The target is a bacterial CRP-like cAMP-activated global transcriptional regulator, from a family of proteins that couple cAMP sensing to DNA binding. The site was a largely hydrophobic surface where β-strands meet helices, with charged residues around its rim.

Target sequence: MSLVKLRKGQSLFKEGDDGDHLYVIASGKVKLGTKSPDGRENLLMILGPGDMFGELSLFDSGPRTATATAVTDSKLLSLGQNKVIPWVREHPEVSLQLLSRLASRLRRTNEVVGDLVFSDVPGRVAKALIDLGVKFGEQKPEGLHVSHDLTQEELAQLVGASRETVNKALADFAQRGWIRLGASSGSSATPIALRACFPDSPQI

Starting nanobody (VHH), numbered sequentially like the target: QVQLQESGGGLVQAGGSLRLSCVASGRISGILLMVWFRQAPGKERKFVAAILLDNTEYAESVKGRFTISRDNAKNTVHLQMNSLKPEDTAVYYCHSHFDFLDISYWGKGTQVTVSS

The predicted pose of the binder on its target:
Amino acid sequence: MSLVKLRKGQSLFKEGDDGDHLYVIASGKVKLGTKSPDGRENLLMILGPGDMFGELSLFDSGPRTATATAVTDSKLLSLGQNKVIPWVREHPEVSLQLLSRLASRLRRTNEVVGDLVFSDVPGRVAKALIDLGVKFGEQKPEGLHVSHDLTQEELAQLVGASRETVNKALADFAQRGWIRLGASSGSSATPIALRACFPDSPQI
Amino acid sequence: QVQLQESGGGLVQAGGSLRLSCVASGRISGILLMVWFRQAPGKERKFVAAILLDNTEYAESVKGRFTISRDNAKNTVHLQMNSLKPEDTAVYYCHSHFDFLDISYWGKGTQVTVSS
């Protein structure tokens, strides 16, 4: 197993590449995305420390289904298929777990597609904020603090809407007192404090 | 339904040793990936060590001093910490995947304090 360093914005692999490694995030954040036929980027997932990805290409011999790009400076643990495949063959119970994993990934992919089709933009923004809060949130006296490290454009790609439409929804949520937007710096990341008062959200 | 519980933290003088344990409870068939992270007050959570399948890796700051090991029979991962330094003072968290699923778990953390 080896350590891979990425600079912010560096691509680890691109959609269509042959894949022979899986990765675990030791530090930083990585986005998985695709391009639509018209060249617009879609953001499938945001991954953080402890998350594993890239395993699908090891088992189906298919190309990478997404581009992996560092959102922040990142360090990844890398493990080659020459160590993964023999280990799995020696542990047949893992094959059932892998099937369950693939099913879970497919359900999550279907959920993202369903959100684009069946939810309005404010609803998709609210869901994205809740998911980011669950994954990256830190409880503080003022509420659940979320340092997602995404640009406004990347947040819009995750939601599947224009940056301007997403910003209108965020501003509306802030005006209603449901969230508090952090101070903008020269960087791309804007911290968000979530309040447990979203009417469409499960309680945190 | 899986829960992770760290133990073995405490106060130790510089140069000393501690052995952390992360015990997994619930319905699991083994530990696929275990990662130790640590968080000093006011700082971000940082990677310390990982065991993935039978492969290990360490943060540069702990390499040669820390050893990660796994006991799948007891659903336990250990972090042997030798030659401890004051900069190793932090809350240590375990993070685990029990398969290749997206679902992963964090422990509650155990405090390690290294005095000079």

All structures and outcomes here were predicted by a model, and binding was never measured. Each round edited the parent, meaning the best binder so far.

## Round 1: L32F/L52Y/F100V

L32F/L52Y/F100V was predicted to weaken binding sharply. In the parent, L32 lay against target W87, L52 against target M1 and L79, and F100 against target F59 and V88. The variant could not be placed reliably. Enlarging two side chains while shrinking another may have spoiled the hydrophobic fit.

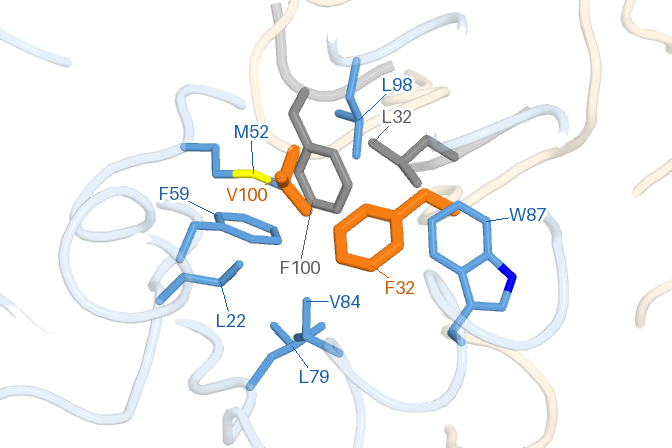
F100V and L32F near target F59 and W87, with old side chains gray, new ones orange and target residues blue. Dashes in these pictures mark polar contacts in a single prediction; the text counts only contacts that most of the models share.

## Round 2: L53Y/Y58I/L101I

L53Y/Y58I/L101I badly underperformed in silico. L53 had touched target L79, V84 and W87, whereas tyrosine kept only W87, perhaps because its hydroxyl suited that greasy patch poorly. Binder position 101 traded target R101 for R105, and position 58 had no consistent partner either way. Hydrogen bonds to target Q97 and W87 also disappeared.

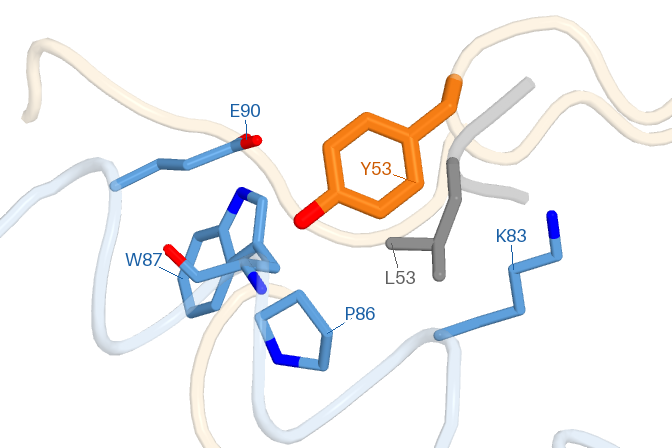
L53Y near target K83 and W87, with the old binder laid onto the new pose.

## Round 3: H97Y/D102W/I103E

Predicted binding fell steeply with H97Y/D102W/I103E. H97 had hydrogen-bonded to the target's G50 backbone, and D102 had formed salt bridges with target R101 and R108, which tryptophan cannot do. I103 had made no lasting contact. No dependable pose emerged, and the three effects could not be separated.

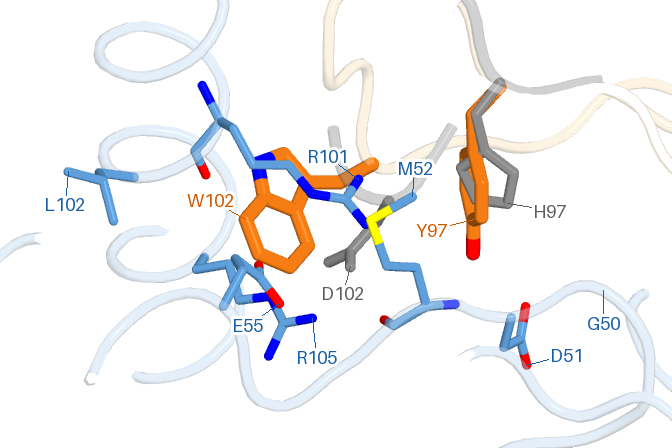
D102W and H97Y near target G50 and R101, with the variant laid onto the parent's pose.

## Round 4: H97I

H97I alone was predicted to weaken binding greatly. Isoleucine exchanged the hydrogen bond to target G50 for packing against target V24 and M52. Elsewhere, binder L53 lost target L79 and V84, and binder S29 lost target Q97. A branched, nonpolar replacement for histidine may have disturbed how the other loops sat.

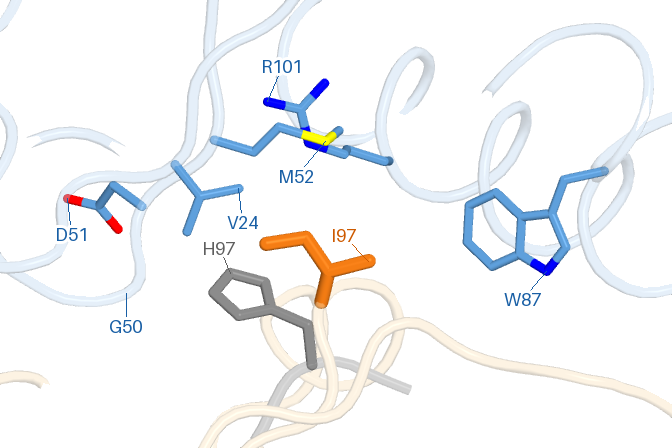
H97I near target V24, G50 and M52.

## Round 5: G30I/L101F

G30I/L101F outperformed the parent in silico and was carried forward. G30 had no regular partner, but isoleucine reached target W87 and H91. Where L101 had met only target R101, phenylalanine added target E55 and R105, whose aliphatic stems can support a ring. Both edits plausibly buried more surface, though neither was tested alone.

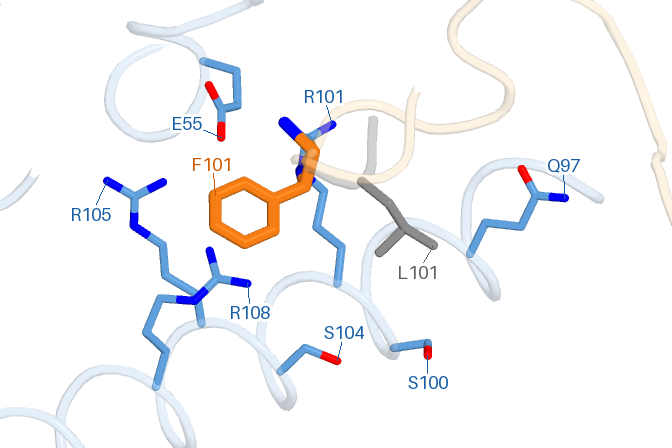
L101F near target E55, R101 and R105.

## Round 6: L53F/N55E

L53F/N55E left predicted binding about the same and was not kept. F53 met the same target residues as leucine: L79, V84 and W87. Binder position 55 switched its hydrogen bond from target K83 to the target's M1 backbone. Packing gains elsewhere may have been offset by losses in CDR3, including binder H95's hydrogen bond to target G50.

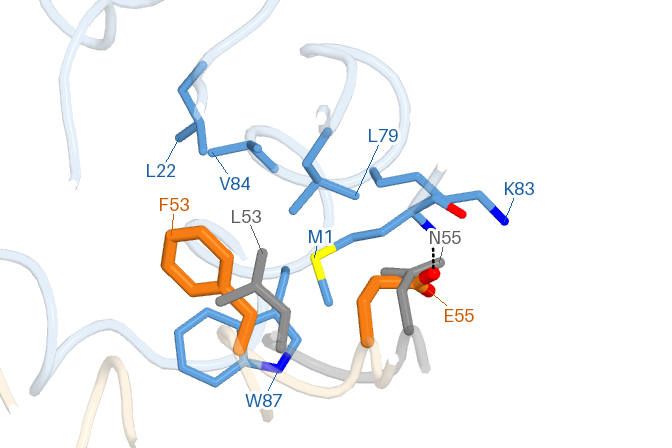
L53F and N55E near target M1, L79, K83 and W87.

## Round 7: D99S

D99S was predicted to strengthen binding and joined the parent. Aspartate had formed a salt bridge with target R101, while serine only grazed target Q97 and R101. The contacts did not explain the gain, although stripping water from a carboxylate can cost more than its salt bridge repays.

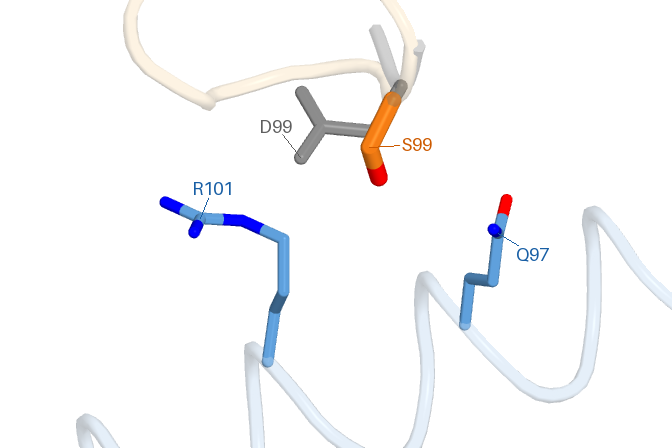
D99S near target Q97 and R101.

## Round 8: H97I

On the updated parent, H97I again underperformed heavily in silico. Histidine had been hydrogen-bonding to target G50 and resting against target D51 and M52, and the variant had no trustworthy pose. The repeat suggested that this spot favored histidine's flat, polar ring.

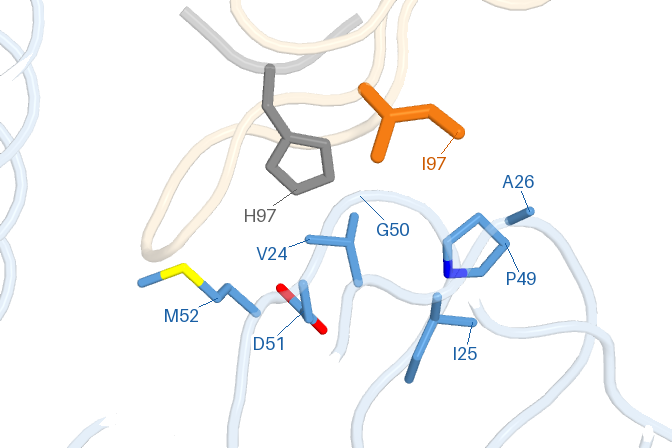
H97I near target G50, D51 and M52.

## Round 9: L33T/L53F/N55E

L33T/L53F/N55E outperformed in silico and became the parent. F53 added target L22 to its hydrophobic partners, and binder E55 formed a salt bridge with target K83. T33 merely brushed target M52, where leucine had covered target V24 and M52.

Binder H95 and H97 both lost their hydrogen bonds to target G50, so those were apparently dispensable. Since L53F/N55E had been neutral earlier, the smaller T33 may have let the pair settle in, but the parent had also acquired D99S.

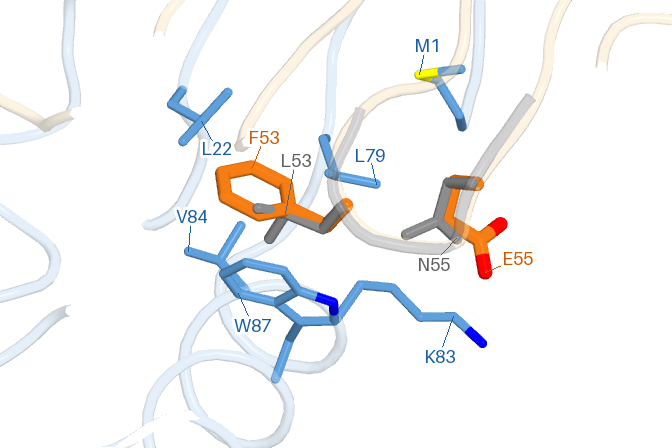
L53F and N55E near target L22, K83 and W87.

## Round 10: T33N/A50F/E55P

T33N/A50F/E55P gave much weaker predicted binding. F50 pressed on target M1, V24 and L77, where alanine had hardly reached. Proline gave up the salt bridge to target K83, and N33 remained marginal. The binder shifted, possibly pushed by the new ring, and its I30 and L32 both left target W87.

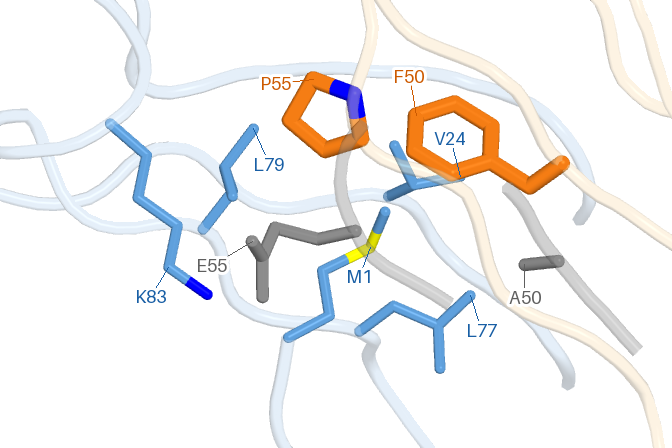
E55P and A50F near target M1, L77 and K83.

## Round 11: L52F/E57D

L52F/E57D underperformed by a wide margin in silico. F52 retained target M1, V24 and L77 and added target L22, Y23 and L79, while D57 kept glutamate's partners. These contacts did not account for the drop, though extra neighbors can mean crowding.

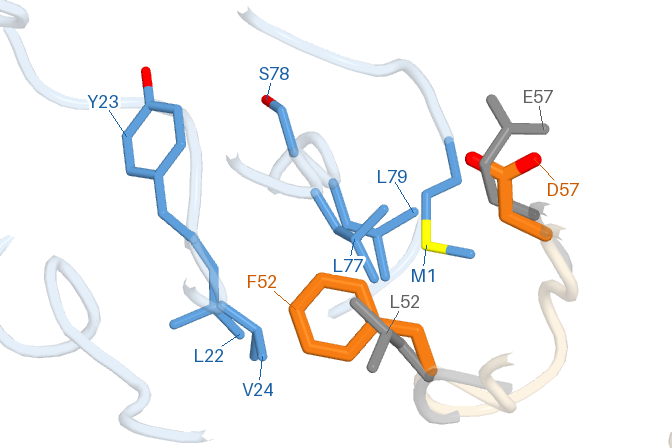
L52F and E57D near target M1, V24 and L77.

## Round 12: F53H/D54Y/F100L

F53H/D54Y/F100L was predicted to weaken binding severely. No reliable pose was found. In the parent, D54 had leaned on target W87, F53 had filled the adjoining hydrophobic patch, and F100 had nestled among target residues including F59, V88 and L98. A polar ring at 53 and a smaller side chain at 100 probably suited those surfaces less well.

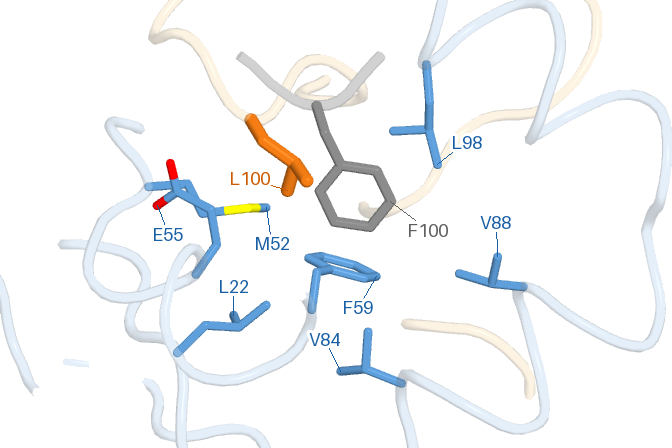
F100L near target M52, F59, V88 and L98.

## Round 13: E57F

E57F made little difference in silico, so the parent stayed. Both side chains lay against target M1 and L77, suggesting that this contact did not need a negative charge.

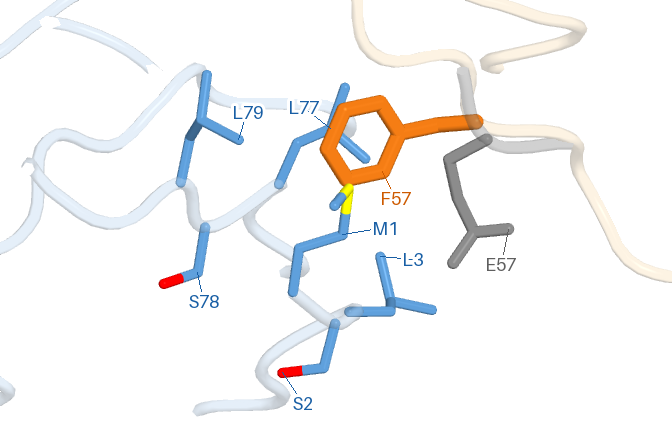
E57F near target M1, L3 and L77.

## Round 14: F53V/F101S

With F53V/F101S, predicted binding was far weaker. Valine kept target L79 and W87 but lost target L22 and V84. F101 had been surrounded by target E55, L56, F59, L98, L102 and R105, whereas serine only skimmed target Q97 and R101. Lost hydrophobic burial at one or both positions was the likely cause.

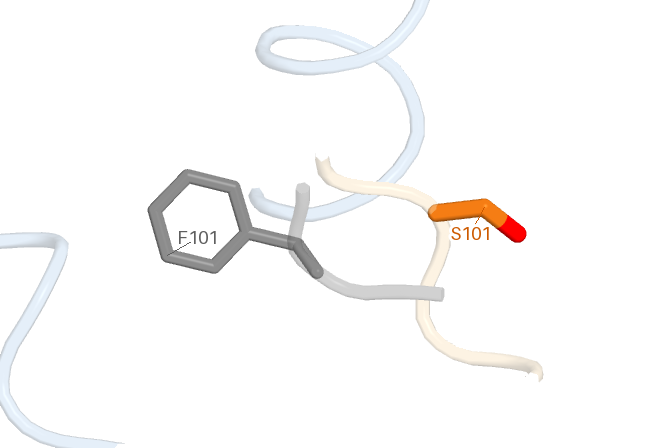
F101S, with the old binder laid onto the new pose.

## Round 15: F53W/D102L

F53W/D102L fell far short of the parent in silico. Tryptophan swapped target L79 for M52, and leucine lost aspartate's salt bridge to target R101 without finding another partner. The pose moved, taking binder I30 off target W87 and H91. Excess bulk, the missing charge or both could have been responsible.

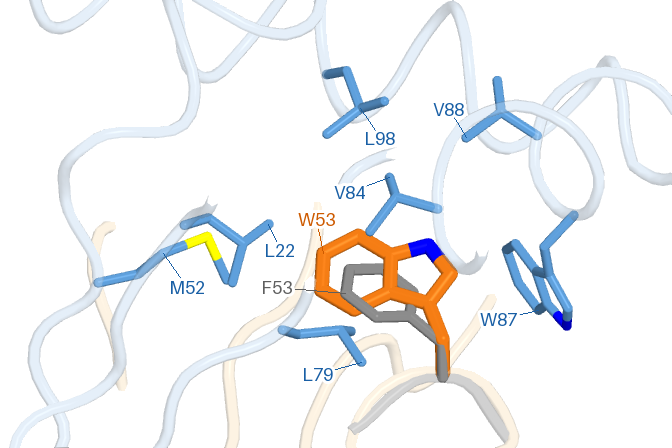
F53W near target L22, M52 and W87.

## Round 16: D54Y

D54Y performed on a par with the parent in silico and was not adopted. Tyrosine stayed against target W87 and added a hydrogen bond to target E90, perhaps too exposed to matter. This pointed to F53H or F100L as the likelier problem in round 12.

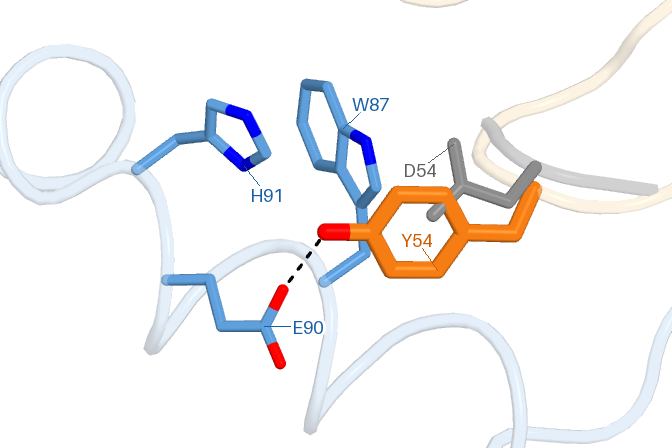
D54Y near target W87, E90 and H91.

## Round 17: E55D

Predicted binding was essentially unchanged by E55D, and the parent was retained. The shorter acid preserved the salt bridge to target K83 and added a hydrogen bond to the target's M1 backbone, while binder F101 lost target R105. Either acid seemed to fit.

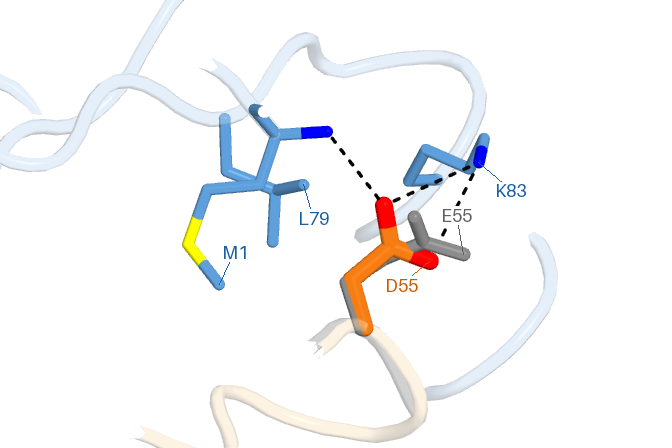
E55D near target M1, L79 and K83.

## The final design

The best design came from round 9 and carried G30I/L33T/L53F/N55E/D99S/L101F. It far outperformed the start in silico, with a confidently predicted interface.

Final sequence: QVQLQESGGGLVQAGGSLRLSCVASGRISIILTMVWFRQAPGKERKFVAAILFDETEYAESVKGRFTISRDNAKNTVHLQMNSLKPEDTAVYYCHSHFSFFDISYWGKGTQVTVSS

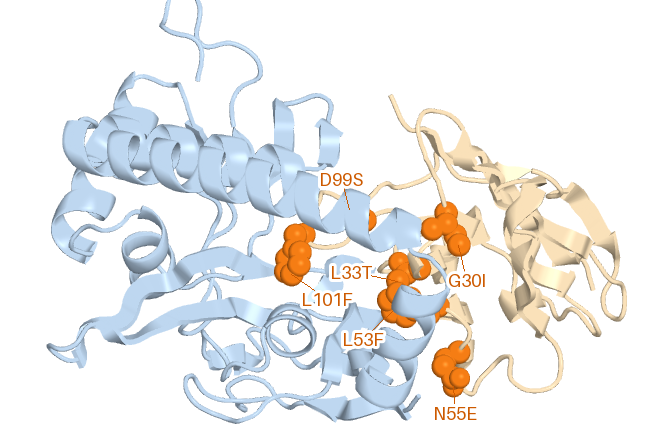
The final complex, with the target pale blue, the binder pale orange and side chains that differ from the start as orange spheres.

The predictions favored well-fitted hydrophobic side chains at the center: binder F53 against target L22, L79, V84 and W87, and binder F100 and F101 around target F59 and L98. Aliphatic I30 and L32 covered target W87, L52 and framework F37 and F47 lay over the target's strands, and histidine was preferred at binder position 97.

At the rim, the favored binder had an acid at 55 facing target K83, D102 facing target R101, and small neutral residues at 33 and 99. Binder positions 54 and 57 accepted aromatics without benefit.

The predictions argued most directly against isoleucine at 97. With less certainty, because those edits came in groups, they also disfavored extra bulk at 50 and 52, shrinking 100 or 101, removing the acid at 102, and tyrosine, histidine, valine or tryptophan at 53.